# Interface replacements in a minibinder against 3',5'-nucleoside bisphosphate phosphatase

The target was 3',5'-nucleoside bisphosphate phosphatase.

Target sequence: MARFVDLHTHTVYSDGGLTPNQLVVEAKKAKLSAIAVTDHDNTKATEVATLKGQELGVEVVPAVEITAYIDSRNDLHILGYFIDPRNHILQKKLEFYQKERERVAKEIVENLEQLGYKITFKDLRDTTKGTIVKPHIASVVISKKENEEKLKKDFGEIPSTGGFIEKYLNPDGPAYSPRNAATPKEALDLIHGAGGLAVLAHPCWNLTEKIKSRLIFADHWVKTLVGLGLDGIEVWAHRDSVEDTKKCVEHFEVLADKYNLVKTGGSDFHGFGSAGKNLGFEDFYLKVPYEVLENLKKRVASRK

Starting binder sequence: SKALEILHKSIKKMKSGDLSDDEAVDFAKDFVKETLKEFENSDDDDSVFENPEEWYYFKVLRDRYKNLTGKDFDDFDD

Structure prediction before any mutation:
Amino acid sequence: MARFVDLHTHTVYSDGGLTPNQLVVEAKKAKLSAIAVTDHDNTKATEVATLKGQELGVEVVPAVEITAYIDSRNDLHILGYFIDPRNHILQKKLEFYQKERERVAKEIVENLEQLGYKITFKDLRDTTKGTIVKPHIASVVISKKENEEKLKKDFGEIPSTGGFIEKYLNPDGPAYSPRNAATPKEALDLIHGAGGLAVLAHPCWNLTEKIKSRLIFADHWVKTLVGLGLDGIEVWAHRDSVEDTKKCVEHFEVLADKYNLVKTGGSDFHGFGSAGKNLGFEDFYLKVPYEVLENLKKRVASRK
Amino acid sequence: SKALEILHKSIKKMKSGDLSDDEAVDFAKDFVKETLKEFENSDDDDSVFENPEEWYYFKVLRDRYKNLTGKDFDDFDD
């Protein structure tokens, strides 16, 4: 009997829409044998999800997704699997990253206010108690009726959260504020110090760009991360079409084999209503068999 | 590759402050055309960049092109 897993999910402890309990309930409904809760720079969901998983017969892998900056324009996400969430060094650094995210969010809000948008830091915290990410800020601006006229003036219509981020919150945007985040080496060291495996998340997004519908790949960063001690790569992750997803899976599967990296996969589930990113995936390329988790367990055991 | 040579020339001018808006648009167009030409001539060369500097300045050039023309490399027209 085939068993499936989803090793990349988010809760309200970062930018997901479900509580850890709700997420585990939905994983059970989706007939997943295991999940990993990989909130951005946050491990607080792990204990709650694990207890609920024990109740419902869903295995929960302790995990985190650490944001790592390559440079001022580029970031990577590093998944940590089998981390000890009680590790003091890890938690001290995660707390620092949370404070940095709050400081930057306040600066961005101030910049947006100076540009004429109605938003306060309280508005933002009223929508989320977890890790603040750029989509939270964009969503709050877009959802406030006081901003509707200015949004239509500045964009010609009410923009998507992505459109707002691109114009205002990315580097060179007028509301941008830089954040002191982990380097790739720091992220890998934190995960390893907590006893975990470091896995490059969705390189299909972070290490690719499109030119006229063709993908170009930044393979040099996989090589660099291997030199820093990378353990794995998230091969089974969605791009924005079935065709591009297949190209990414094939490309990164070859790189994983070349560098002897364990292969993982996950939906990057944030909640219902996200096209193509449903818990446990919709198509056969992204159904992740339980064997993937077994390989991770073997890899972490061999390091002991 | 010829696409990387074009990128390297633009990087040199960006670092020296000598890259005009017209030149930036021309470099972006030339880079895209050569990259697509290389894709036509090879089925397996989807990994264009050799180092982090190339990746960084590719994005600088792409963003400047979009700012000047309103177009992305994904929807590039000749």

All complexes were computed models, and the binding outcomes drawn from them are predictions rather than measurements.

## 1. D44R and V48I

Modeling suggested that, upon the loop replacements D44R and V48I, the binder gained affinity. Position 44 made no lasting target contact with either side chain. V48 had rested against target I216, whereas the larger I48 only grazed target F217, against which binder S47 now settled. The loop may have seated better, although the contacts offered little explanation. Both replacements were carried forward.

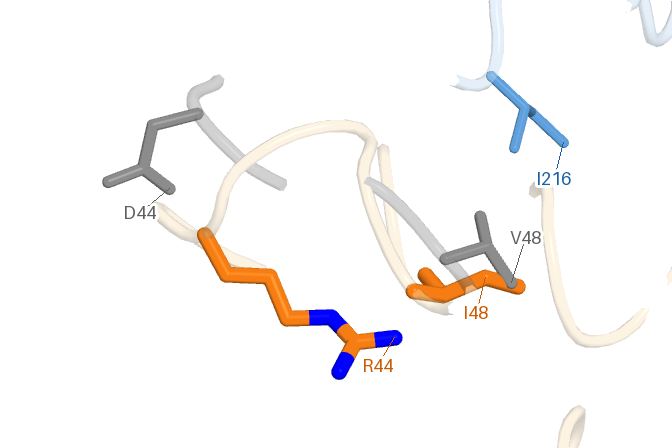
V48I and D44R, with old side chains in gray, new ones in orange and target I216 in blue. Dashes in these pictures mark polar contacts in a single prediction; the description keeps to bonds found in a majority of the models.

## 2. P52Y and V60H

Predicted affinity following P52Y and V60H, both in helix 3, turned out much lower, and the pair was discarded. P52 had lain against target H220 and W221. The bulkier tyrosine left H220 for target I70 and D71, hydrogen-bonding to the latter, and binder N51 lost its backbone hydrogen bond to H220. This shift may have outweighed a new hydrogen bond from H60 to target R73.

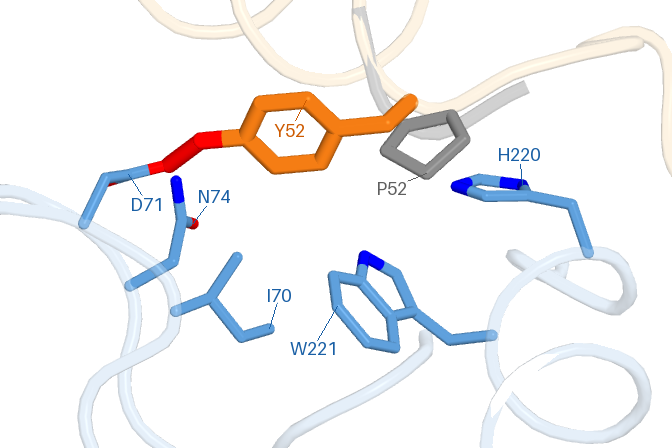
P52Y with target I70, D71, N74, H220 and W221.

## 3. T35I and Y56K

The computed effect of T35I and Y56K on binding was roughly neutral, and neither was kept. In helix 2, isoleucine met target I211 just as the similarly branched threonine had. In helix 3, K56 still touched target D71 but gave up the tyrosine's contact with target R73 and hydrogen bond to target S72. These losses were perhaps minor, or offset by binder F58 reaching I211.

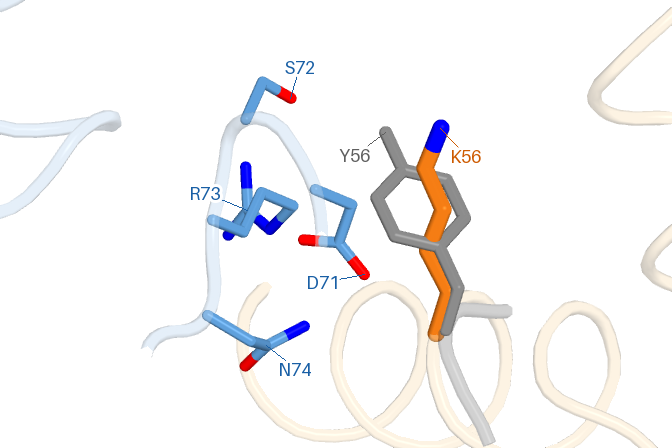
Y56K with target D71, S72, R73 and N74.

## 4. F58Y and K59P

The models indicated that F58Y and K59P cost the binder much of its affinity, so the best design so far stood. Either ring at position 58 contacted target E209. Proline, however, lost the salt bridge from K59 to E209 and its hydrogen bond to target N74. Lacking a backbone amide hydrogen, it probably also disturbed helix 3.

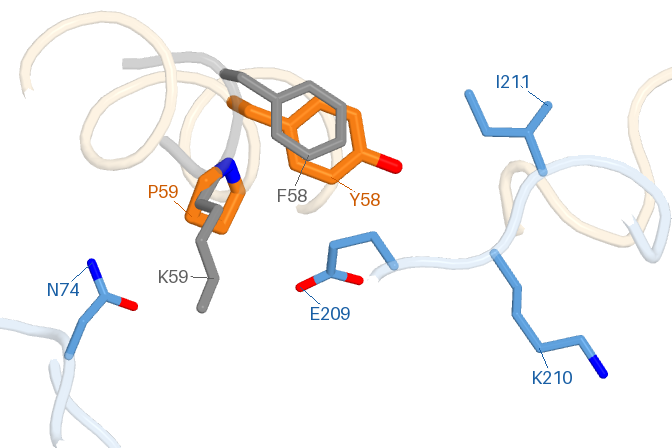
F58Y and K59P with target N74, E209, K210 and I211.

## 5. P52I and N67R

After P52I and N67R in helix 3, modeled affinity was lower, and both were dropped. Position 67 only brushed target D172 before and after. I52 preserved the contacts with target H220 and W221, yet the backbone bond from binder N51 to H220 again disappeared. Proline's rigid ring may have held the neighboring backbone in position for that bond.

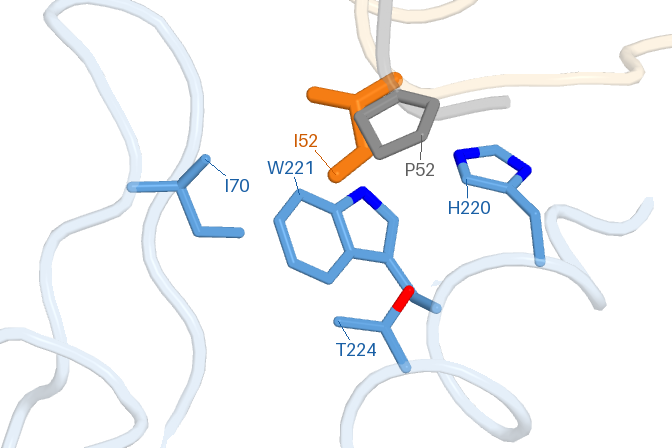
P52I with target I70, H220, W221 and T224.

## 6. D46L and D74R

The predicted effect of the loop replacements D46L and D74R was favorable. D74 had simply leaned on target K210. R74 added a backbone hydrogen bond to it and a salt bridge with target D240, despite the like charge of target R239 nearby. L46 gave up a salt bridge with target R214 but kept the backbone pairing with target F217, while binder S47 gained a hydrogen bond to target D219.

Better anchoring of the two loops plausibly outweighed the losses, which included the salt bridge from binder K59 to target E209. Both replacements entered the best design so far.

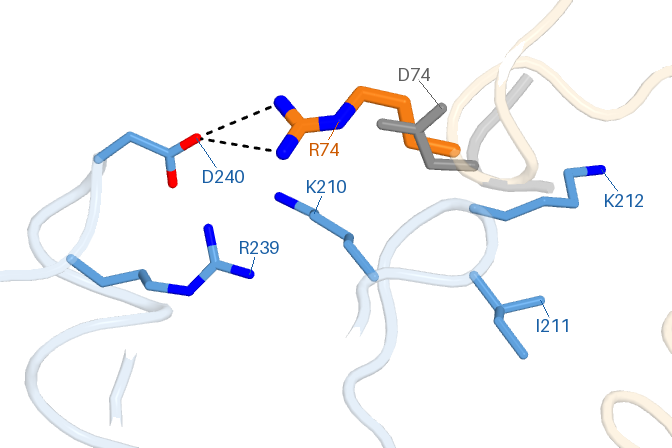
D74R with target K210, I211, K212, R239 and D240.

## 7. E50A and R74M

Modeling suggested that, with E50A and R74M in the loops, the binder lost affinity sharply, and neither was retained. Position 50 remained at the fringe of target H220. Uncharged M74 still lay against target K210, but lacked both the backbone bond to it and the salt bridge with target D240. A long side chain alone therefore seemed insufficient here.

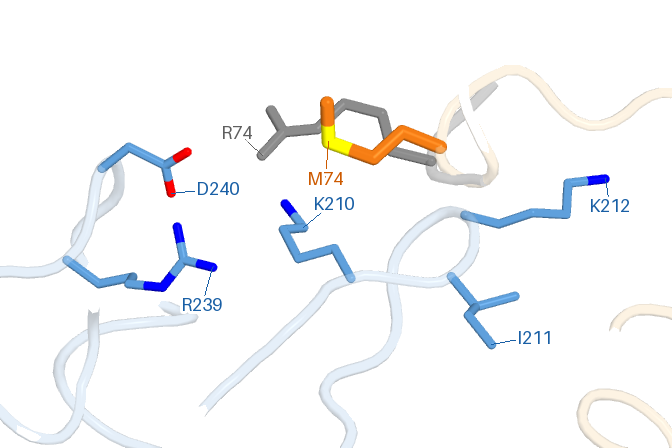
R74M with target K210, I211, K212, R239 and D240.

## 8. V60H and F73Y

Computed affinity following V60H and F73Y proved far lower, and the pair was set aside. H60 still contacted target R73, and loop residue Y73 kept the phenylalanine's contact with target I211 and backbone bond to target K212. Although binder S47 lost its bond to target D219, the contacts did not readily explain so large a decline. V60H had also featured in step 2, which cast suspicion on it without isolating it.

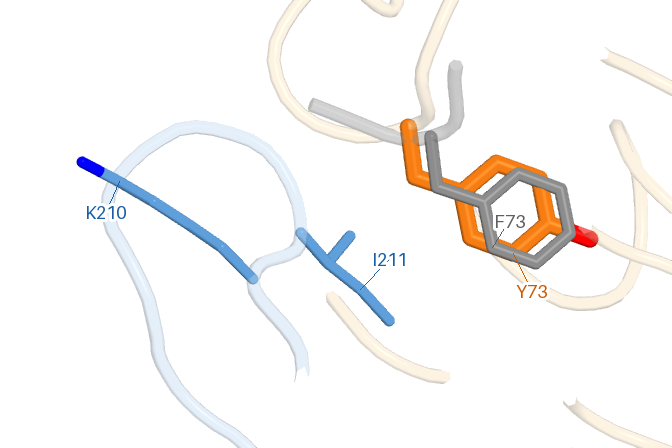
F73Y with target K210 and I211.

## 9. E50S and N51P

The modeled effect of E50S and N51P was detrimental, leaving the best design so far unchanged. In the loop before helix 3, S50 skimmed target H220 as glutamate had, while P51 lost the backbone hydrogen bond to that histidine. Proline's constrained backbone may have been incompatible with the bond.

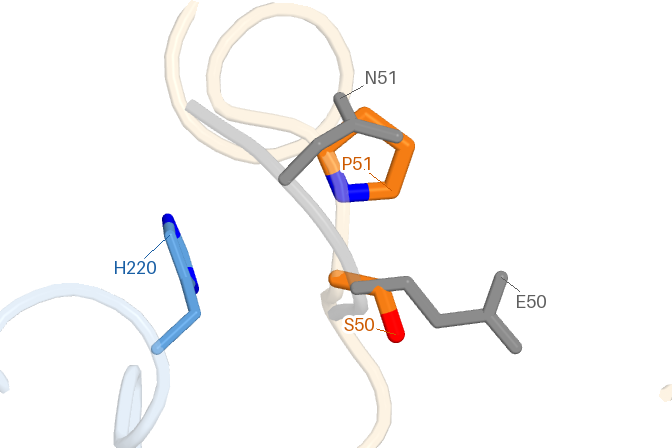
E50S and N51P with target H220.

## 10. S42A and N51S

Upon S42A and N51S, the binder was predicted to retain about the same affinity, and neither was adopted. Loop position 42 lost only a glancing contact with target R214. Unlike proline, S51 preserved the backbone bond to target H220, suggesting that backbone geometry mattered more here than the asparagine side chain.

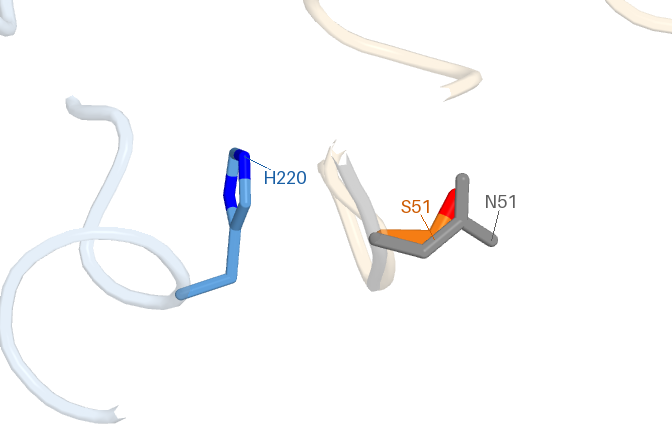
N51S with target H220.

## 11. E50D and F58M

Expected affinity after E50D and F58M came out lower, and both were rejected. D50 stayed in marginal contact with target H220, and M58 took over the ring's contact with target E209. The cost may have been indirect, since binder S47 and N51 lost their hydrogen bonds to target D219 and H220, respectively.

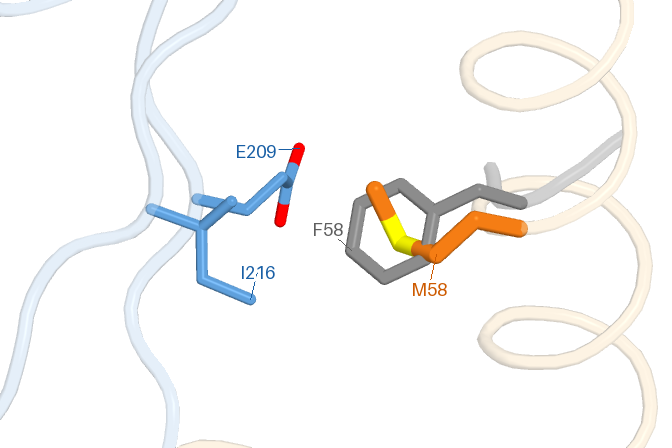
F58M with target E209 and I216.

## 12. H8R and E40D

H8R and E40D had a favorable effect on predicted binding, and both were carried forward. Position 8, in helix 1, had no persistent target contact in either form. In helix 2, D40 just reached target R214, whereas E40 had lacked a stable partner. Charge attraction may have helped, but so faint a contact left the gain largely unexplained.

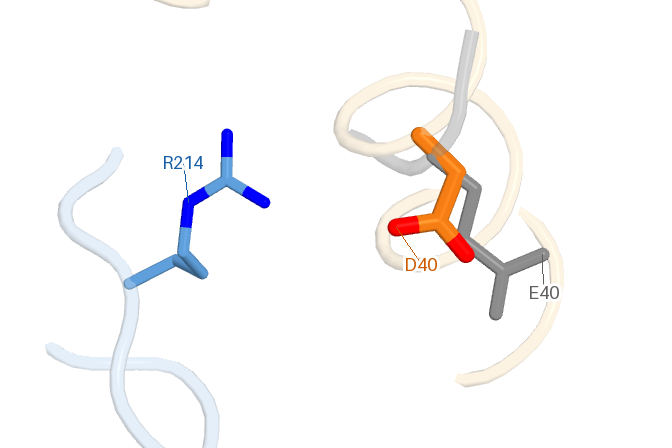
E40D with target R214.

## 13. F31M and L46M

The models suggested that the binder lost affinity upon F31M and L46M, so neither was kept. In helix 2, M31 lost the phenylalanine's light touch on target I211. M46 maintained the backbone pairing with target F217 but left target I216, against which L46 had by now settled, and binder D45 lost its hydrogen bond to target H251. Flexible methionine may have seated this loop less well than branched leucine.

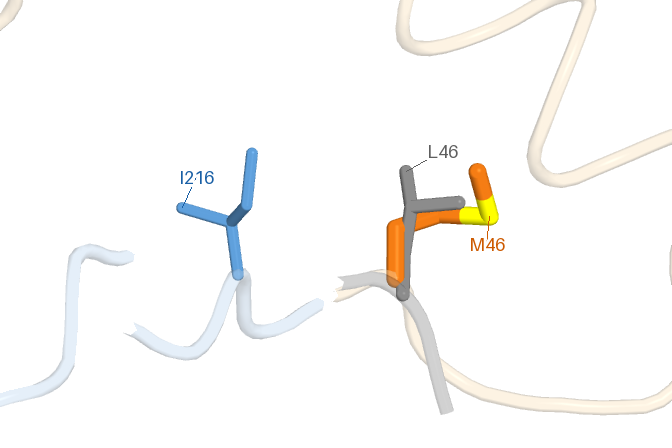
L46M with target I216.

## 14. F39I and F58M

Predicted affinity following F39I and F58M was essentially unchanged, and the pair was not adopted. F39, in helix 2, had spanned target R214, L215 and I216, whereas the smaller isoleucine reached only R214. New hydrogen bonds from binder W55 and K59 to target N74 may have compensated. M58 again contacted target E209, and its apparent tolerance here hinted that E50D contributed to the loss in step 11.

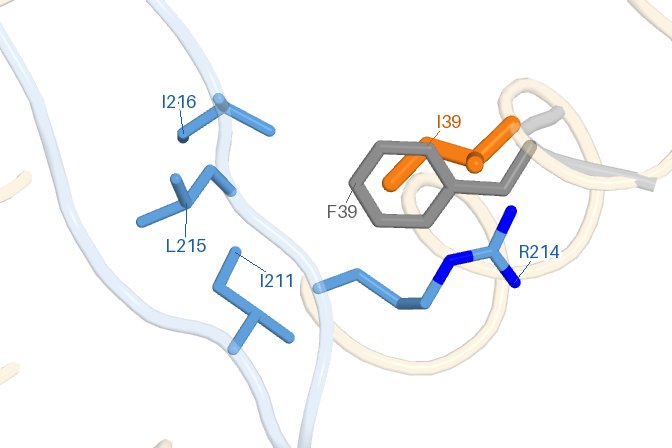
F39I with target I211, R214, L215 and I216.

## 15. L36A and D45F

The computed effect of L36A and D45F was strongly detrimental, and both were discarded. L36, in helix 2, had covered target I211 and K212, while loop residue D45 had touched target F217 and hydrogen-bonded to target H251. The variant could not be placed reliably on the target, so its contacts were unknown. Lost hydrophobic cover and a bulky ring at a polar site were both possible causes.

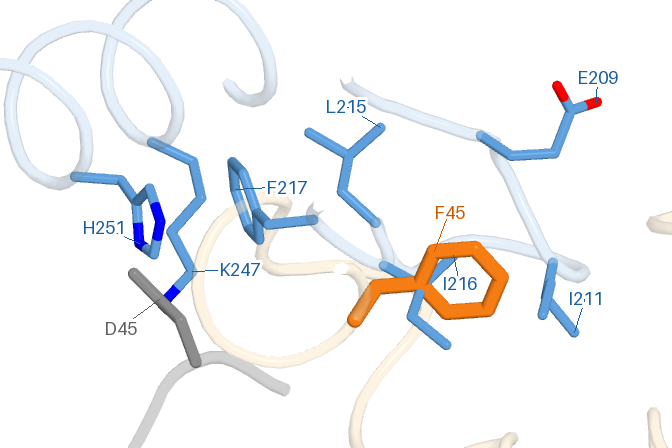
D45F, laid onto the earlier design's pose, with target residues including I216, F217, K247 and H251.

## What the predictions favored

The best design overall came from step 12 and carried H8R, E40D, D44R, D46L, V48I and D74R. It was predicted to bind far better than the starting design, with a confidently modeled interface.

Final binder sequence: SKALEILRKSIKKMKSGDLSDDEAVDFAKDFVKETLKEFDNSDRDLSIFENPEEWYYFKVLRDRYKNLTGKDFRDFDD

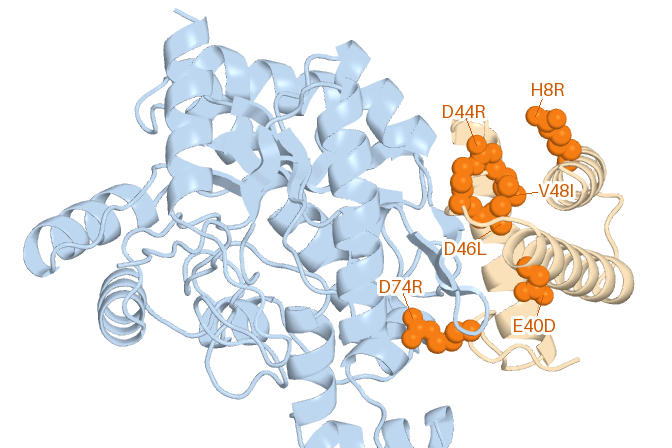
The final complex, with the target in pale blue, the binder in pale orange and side chains that differ from the start as orange spheres.

Because replacements came in pairs, preferences at single positions remain inferences. The predictions favored hydrophobic cover along the target's strands, with binder V32, L36 and F73 on target I211, and binder F39, L46, I48 and F49 on target I216. Hydrogen bonds from binder positions 46, 47, 51 and 73 to target F217, D219, H220 and K212, respectively, accompanied this cover. In helix 3, compact P52 and aromatic W55 met target H220 and W221.

Around this core, the models favored complementary charges: arginine at binder position 74 for target D240, alongside the unaltered binder R62, D63 and K66 for target E209, R73 and E166. They argued against proline at binder positions 51 or 59, methionine at 46 or 74, histidine at 60 and replacement of P52. Caution also applied to F31M, F73Y, L36A, D45F and replacements of E50, which appeared only in variants with weaker predicted binding.